# A nanobody interface on a Streptomyces niveus SUKH-4 family immunity protein

A tryptophan closes the target sequence and sits on a loop beside an otherwise largely helical binding site. The target is a SUKH-4 family immunity protein from Streptomyces niveus, possibly a single domain of it, and the binder is a 113-residue nanobody.

Target sequence: MRSRWDRDIESFVFCLAEFRKLRDAKTEDSDNETLIHSFRTAVSAFDPTPLADEDSDWNLMLDEIIDGLW

Starting design: QVQLQESGGGLVQAGGSLRLSCAASGNISSFALMGWYRQAPGKEREFVAAIFRGGSTYYADSVKGRFTISRDNAKNTVYLQMNSLKPEDTAVYYCASGLGDYWGQGTQVTVSS

Numbering is sequential along each chain and follows no antibody scheme. Residues belong to the binder unless assigned to the target. Initially, L33, F47, A50, F52 and Y58 surround target F12, while R53 and D101 form salt bridges with target E64 and R23, respectively. Each mutant is built from, and compared with, the incumbent, the best design so far. All structures and outcomes are computed predictions, with no experimental confirmation.

## The CDR1 and CDR2 surface

The CDR1 and CDR2 combination A32N/L33M/G54V/G55L weakens predicted binding. In the incumbent, A32 rests against target W70, L33 against target F12 and M61, and the G54 backbone hydrogen-bonds to target D57, which G55 only grazes. The mutant cannot be placed reliably. Replacing both glycines may strain CDR2, but no individual mutation can be blamed.

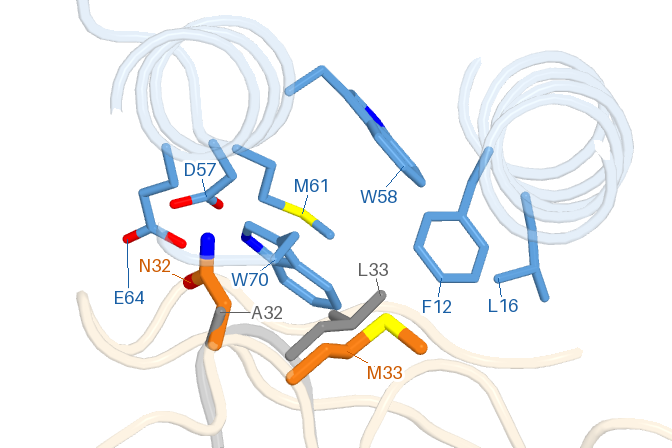
A32N and L33M are shown near target F12, M61 and W70, with old side chains gray, new ones orange and target residues blue. Each close-up shows one of several predicted models, with close polar atoms joined by dashes; only those that persist from model to model count as bonds in the text.

S29F appears inconsequential for predicted binding. This CDR1 position gives up a hydrogen bond to the backbone of target L69 and instead lays a ring against target E64, L69 and W70. The exchange may be roughly even, and the starting design remains the incumbent.

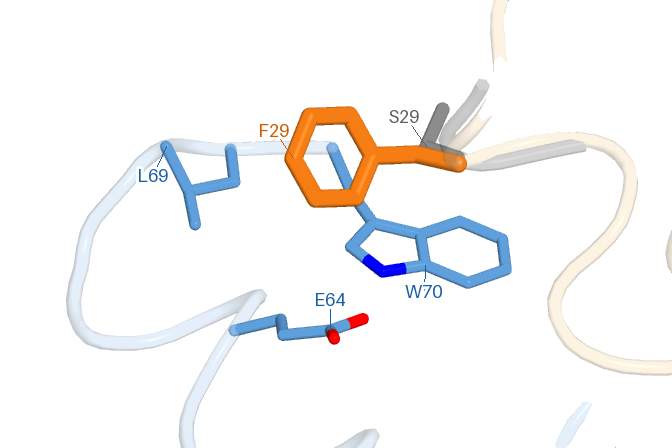
S29F is shown with target E64, L69 and W70.

Given F52Y, binding is expected to diminish. The CDR2 phenylalanine lies among target F12, D57, W58 and M61, and the tyrosine mutant has no dependable bound structure. An added hydroxyl may be costly to bury in these mostly nonpolar surroundings. F52 stays.

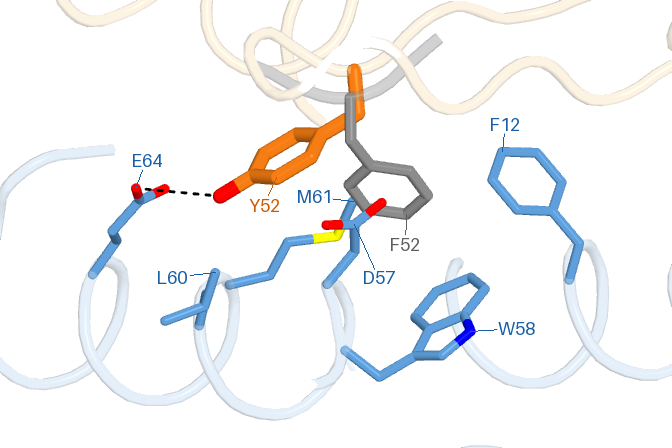
F52Y is shown among target F12, D57, W58 and M61.

G54W makes for a better predicted binder. Glycine offers only a backbone hydrogen bond to target D57, whereas tryptophan hydrogen-bonds to that residue and lies across it and target L60 and M61. Elsewhere, Y58 gains a hydrogen bond to target D57 and S29 loses its bond to target L69. Covering more of the helix plausibly explains the gain, and this mutant becomes the incumbent.

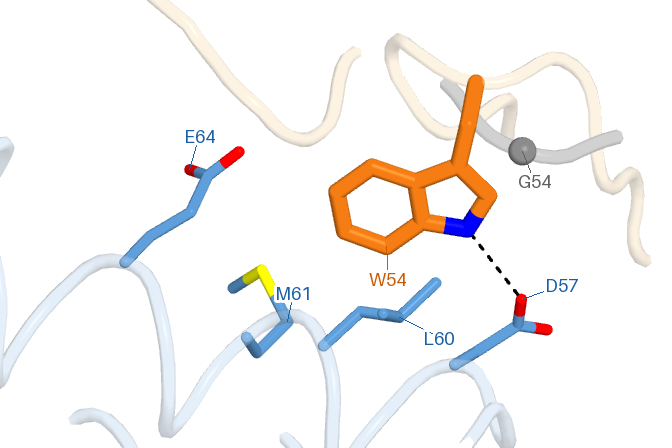
G54W is shown beside target D57, L60, M61 and E64.

## CDR3 and the neighboring loops

The binder is altered by A32Y/D101E, and its modelled grip loosens. Y32 adds target F19 to alanine's contacts with target M61 and W70, while E101 in CDR3 preserves the salt bridge to target R23. However, W54 and Y58 lose their hydrogen bonds to target D57, and F52 leaves target F12. These losses may outweigh the gains, which include an S56 backbone bond to target D57. The pair is not retained.

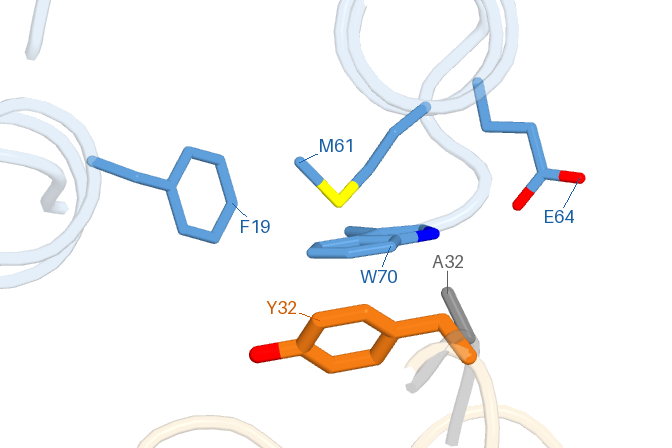
A32Y is shown with target F19, M61, E64 and W70.

For G100F/D101E, the predicted verdict is favorable. G100 scarcely reaches target R20, but F100 packs against target L16. The longer acid at 101 now forms salt bridges with both target R20 and R23, and L99 gains packing against target L16 and R20. CDR3 seems better matched to this mixed hydrophobic and basic surface, although neither mutation is isolated. Both enter the incumbent.

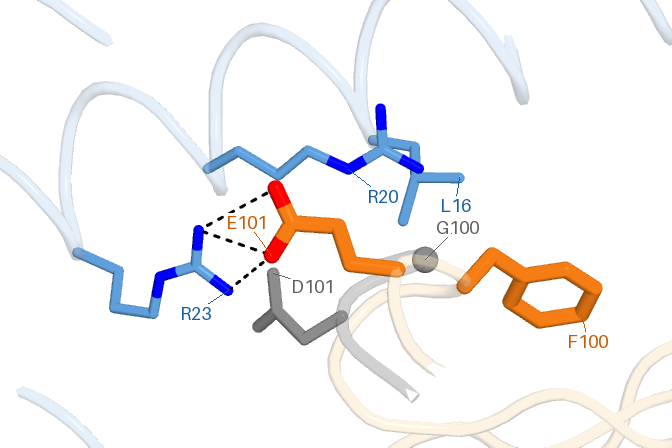
G100F and D101E are shown with target L16, R20 and R23, the old binder superimposed on the new pose.

The CDR2 mutation W54R weakens predicted binding. Arginine forms a salt bridge with target D57, bonds to the backbone of target D55 and still touches target L60. It gives up tryptophan's packing on target D57 and M61, and Y58 loses its hydrogen bond to target D57. In this background, charge pairing apparently fails to repay those losses, so W54 stays.

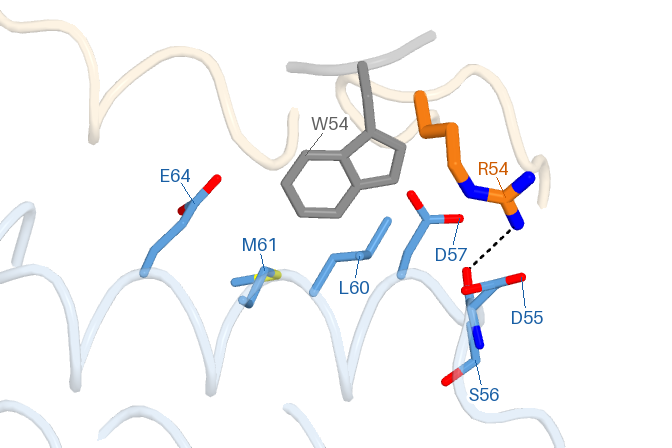
W54R is shown near target D55, D57, L60 and M61.

G98P appears beneficial to predicted binding. Glycine only brushes target R23, while proline packs against target L16 and makes a backbone hydrogen bond to target R20. Proline also restricts backbone motion, which may steady CDR3. Across the interface, the G55 and S56 backbones gain bonds to target D57, although F52 loses contact with target F12 and M61. P98 is carried forward.

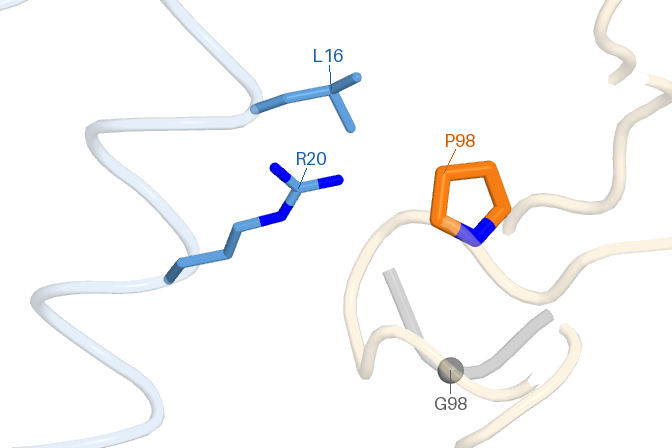
G98P is shown with target L16 and R20, the old binder superimposed on the new pose.

## The central hydrophobic patch and its rim

Given S29E/A32Y/W54R/Y58L, binding is expected to improve. E29 keeps serine's contact with target W70. Y32 also retains that partner, while packing against target D57 and M61 and hydrogen-bonding to their backbones. R54 trades some of tryptophan's packing for a salt bridge with target D57 and a bond to the target D55 backbone. L58 loses tyrosine's hydrogen bond to target W58 but touches target I9 as well as F12.

All four mutations enter the incumbent. A32Y and W54R each occur in an earlier, weaker mutant, so either their effects depend on context or the accompanying mutations compensate.

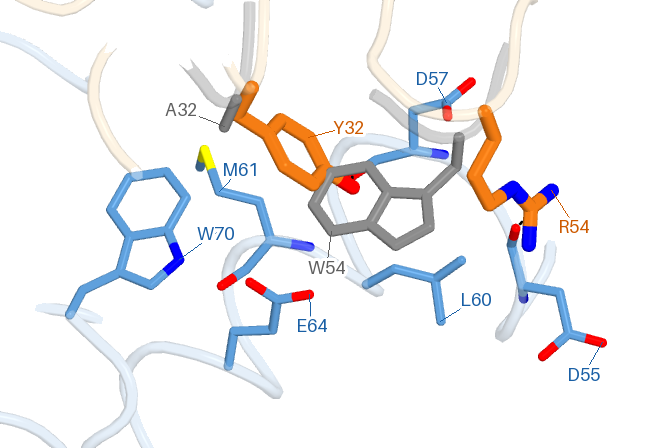
W54R and A32Y are shown with target D55, D57, L60, M61 and W70.

L33I/F52I/S56G/L99N makes for a far worse predicted binder. In the incumbent, L33 touches target F12, F52 touches target D57 and W58, and S56 hydrogen-bonds to target D57. L99 now sits among target L16, F19, W58 and M61. Polar asparagine probably suits that pocket poorly, but with four mutations and no trustworthy pose, the cause is unresolved. The incumbent stands.

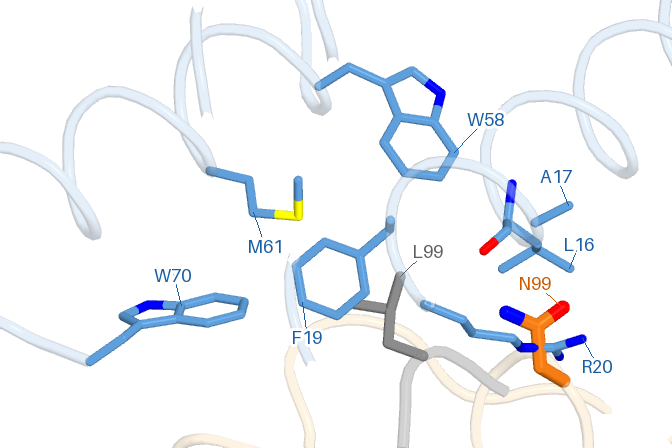
L99N is shown near target L16, F19, W58 and M61, the mutant superimposed on the earlier design's pose.

When the binder is altered by Y32R, its computed grip loosens. Arginine keeps contact with target M61 and W70 and adds a salt bridge to target E64, but loses tyrosine's hydrogen bonds to the target backbone. L99 and F100 also lose some packing. The tyrosine's fit seems worth more than another charge pair, and Y32 stays.

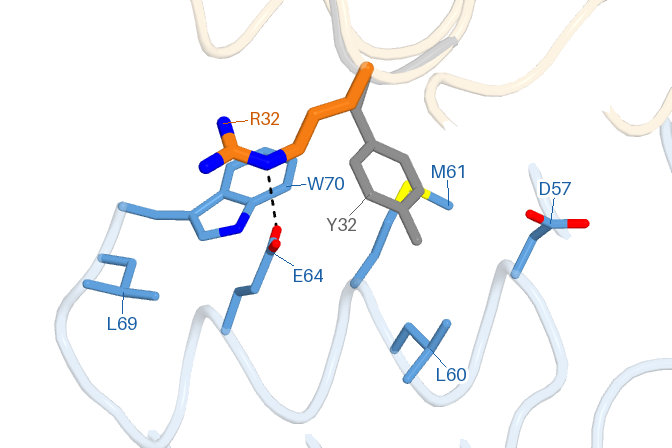
Y32R is shown among target D57, M61, E64 and W70.

For L33F, the predicted verdict is strongly unfavorable. The ring keeps leucine's contact with target F12 and adds target W58. However, neighboring Y32 loses its packing and hydrogen bond with target D57 while gaining a bond to target W70, and E29 leaves that tryptophan. The extra bulk may displace CDR1, so additional contacts need not mean a better fit. L33 is retained.

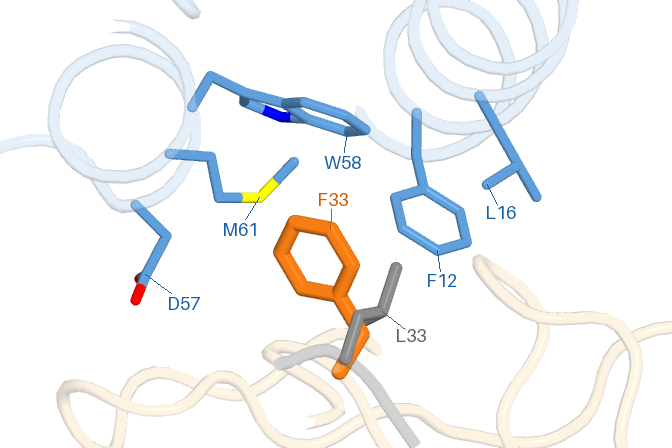
L33F is shown with target F12, L16, D57 and W58.

Spanning all three CDRs, Y32F/F52V/L99F/F100N greatly weakens predicted binding and is discarded. It removes the Y32 hydroxyl, shrinks the side chain beside target W58, enlarges the leucine facing target L16 and F19, and replaces the F100 ring that now rests on target F19, R23 and W70. No reliable complex emerges, so these effects cannot be separated.

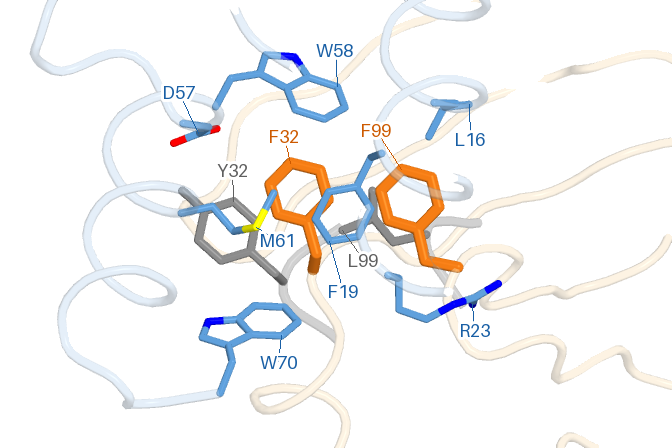
L99F and Y32F are shown near target L16, F19, D57, M61 and W70.

## From target W5 and I9 across to target W70

L33M/Y59D appears detrimental to predicted binding. Methionine extends leucine's contact with target F12 to target L16 and W58. In CDR2, D59 packs against target W5, where tyrosine only skims target W5 and I9. These contacts do not explain the decline, and neither mutation is kept.

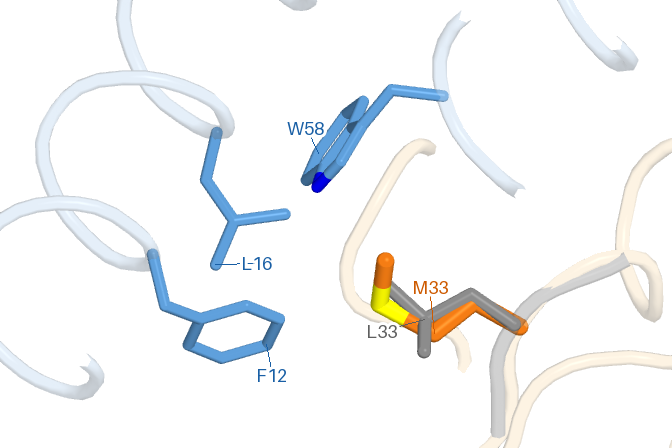
L33M is shown with target F12, L16 and W58.

Given L58V, binding is expected to be essentially unaltered. The shorter side chain loses target I9 but holds target F12, with which F52 regains contact. The two changes may offset each other, and the incumbent keeps leucine.

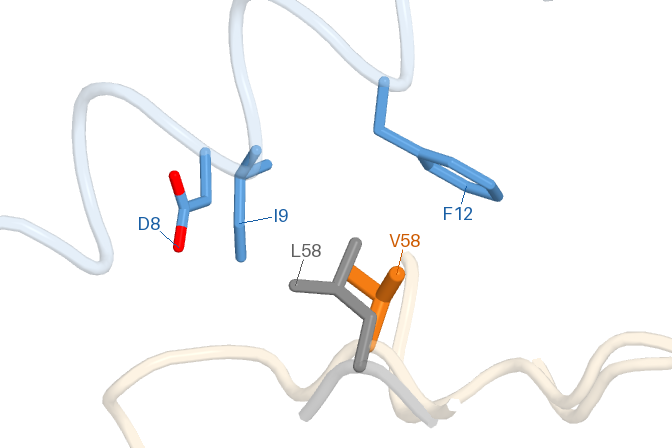
L58V is shown beside target D8, I9 and F12.

Y59S/L99I makes for a worse predicted binder. Position 59 remains marginal to the interface. I99 retains leucine's contacts with target L16, F19 and M61 but loses target W58, and Y32 loses its bonds to the target backbone. Isoleucine's branching near the main chain may alter how the binder seats, though a contribution from Y59S cannot be excluded. The incumbent stands.

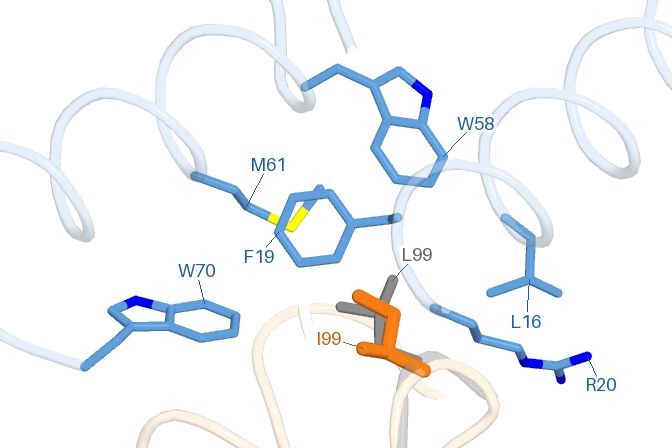
L99I is shown among target L16, F19, W58 and M61.

The binder is altered by E29Y/F100I, and its modelled grip loosens sharply. Y29 keeps contact with target W70 and adds packing and a hydrogen bond at target L69. I100 hardly reaches target R23 and loses the ring's contacts with target F19 and W70, while L99 leaves target L16. Lost CDR3 packing is the likelier cause, though it is not isolated. Neither mutation is retained.

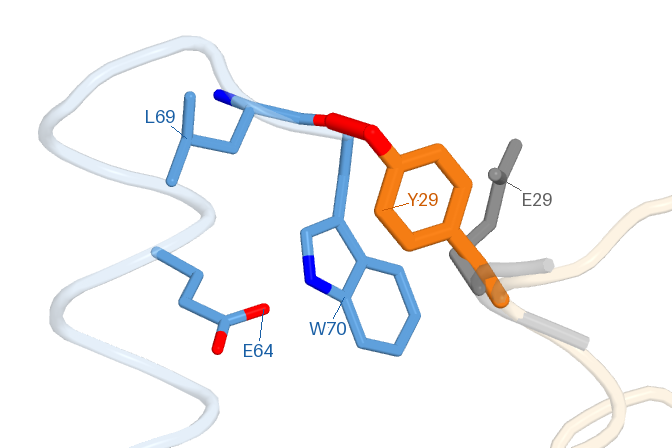
E29Y is shown with target E64, L69 and W70.

For Y59F, the predicted verdict is neutral. Tyrosine lies at the fringe of target W5 and I9, and phenylalanine only grazes the latter. L99 loses contact with target L16 at no evident cost. The hydroxyl seems dispensable, and the incumbent is unchanged.

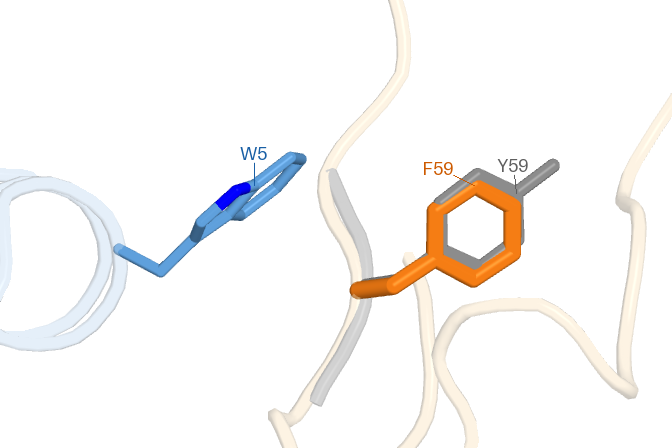
Y59F is shown near target W5.

## The complete interface

The best design carries S29E/A32Y/G54R/Y58L/G98P/G100F/D101E relative to the start. It is predicted to bind far better, and its interface is modelled with confidence.

Final design: QVQLQESGGGLVQAGGSLRLSCAASGNIESFYLMGWYRQAPGKEREFVAAIFRRGSTLYADSVKGRFTISRDNAKNTVYLQMNSLKPEDTAVYYCASPLFEYWGQGTQVTVSS

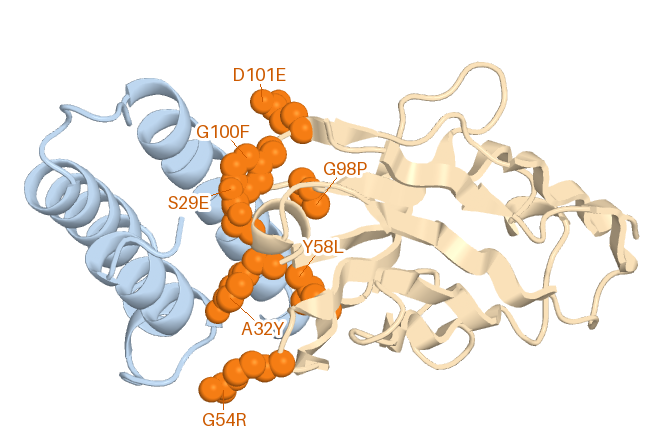
The final complex is shown with the target pale blue, the binder pale orange and side chains that differ from the start as orange spheres.

The predictions favor a closely fitted hydrophobic center with complementary charges around it. L33, F47, A50 and L58 cover target F12, F52 meets target W58, and L99 sits among target L16, F19, W58 and M61. Proline is preferred to glycine at 98, and an aromatic ring at 100 spans target F19, R23 and W70. Tyrosine at 32 combines packing with hydrogen bonds to the target backbone. At the rim, E101 pairs with target R20 and R23, R53 with target E64, and R54 with target D57, although tryptophan is favored at 54 in the only direct comparison.

Positions 29, 58 and 59 tolerate some variation. The predictions disfavor phenylalanine at 33, tyrosine at 52 and arginine at 32 and, on the less direct evidence of combined mutations, replacing L99 or F100. Above all, they disfavor adding a local contact at the expense of the packing and hydrogen bonds already made by neighboring residues.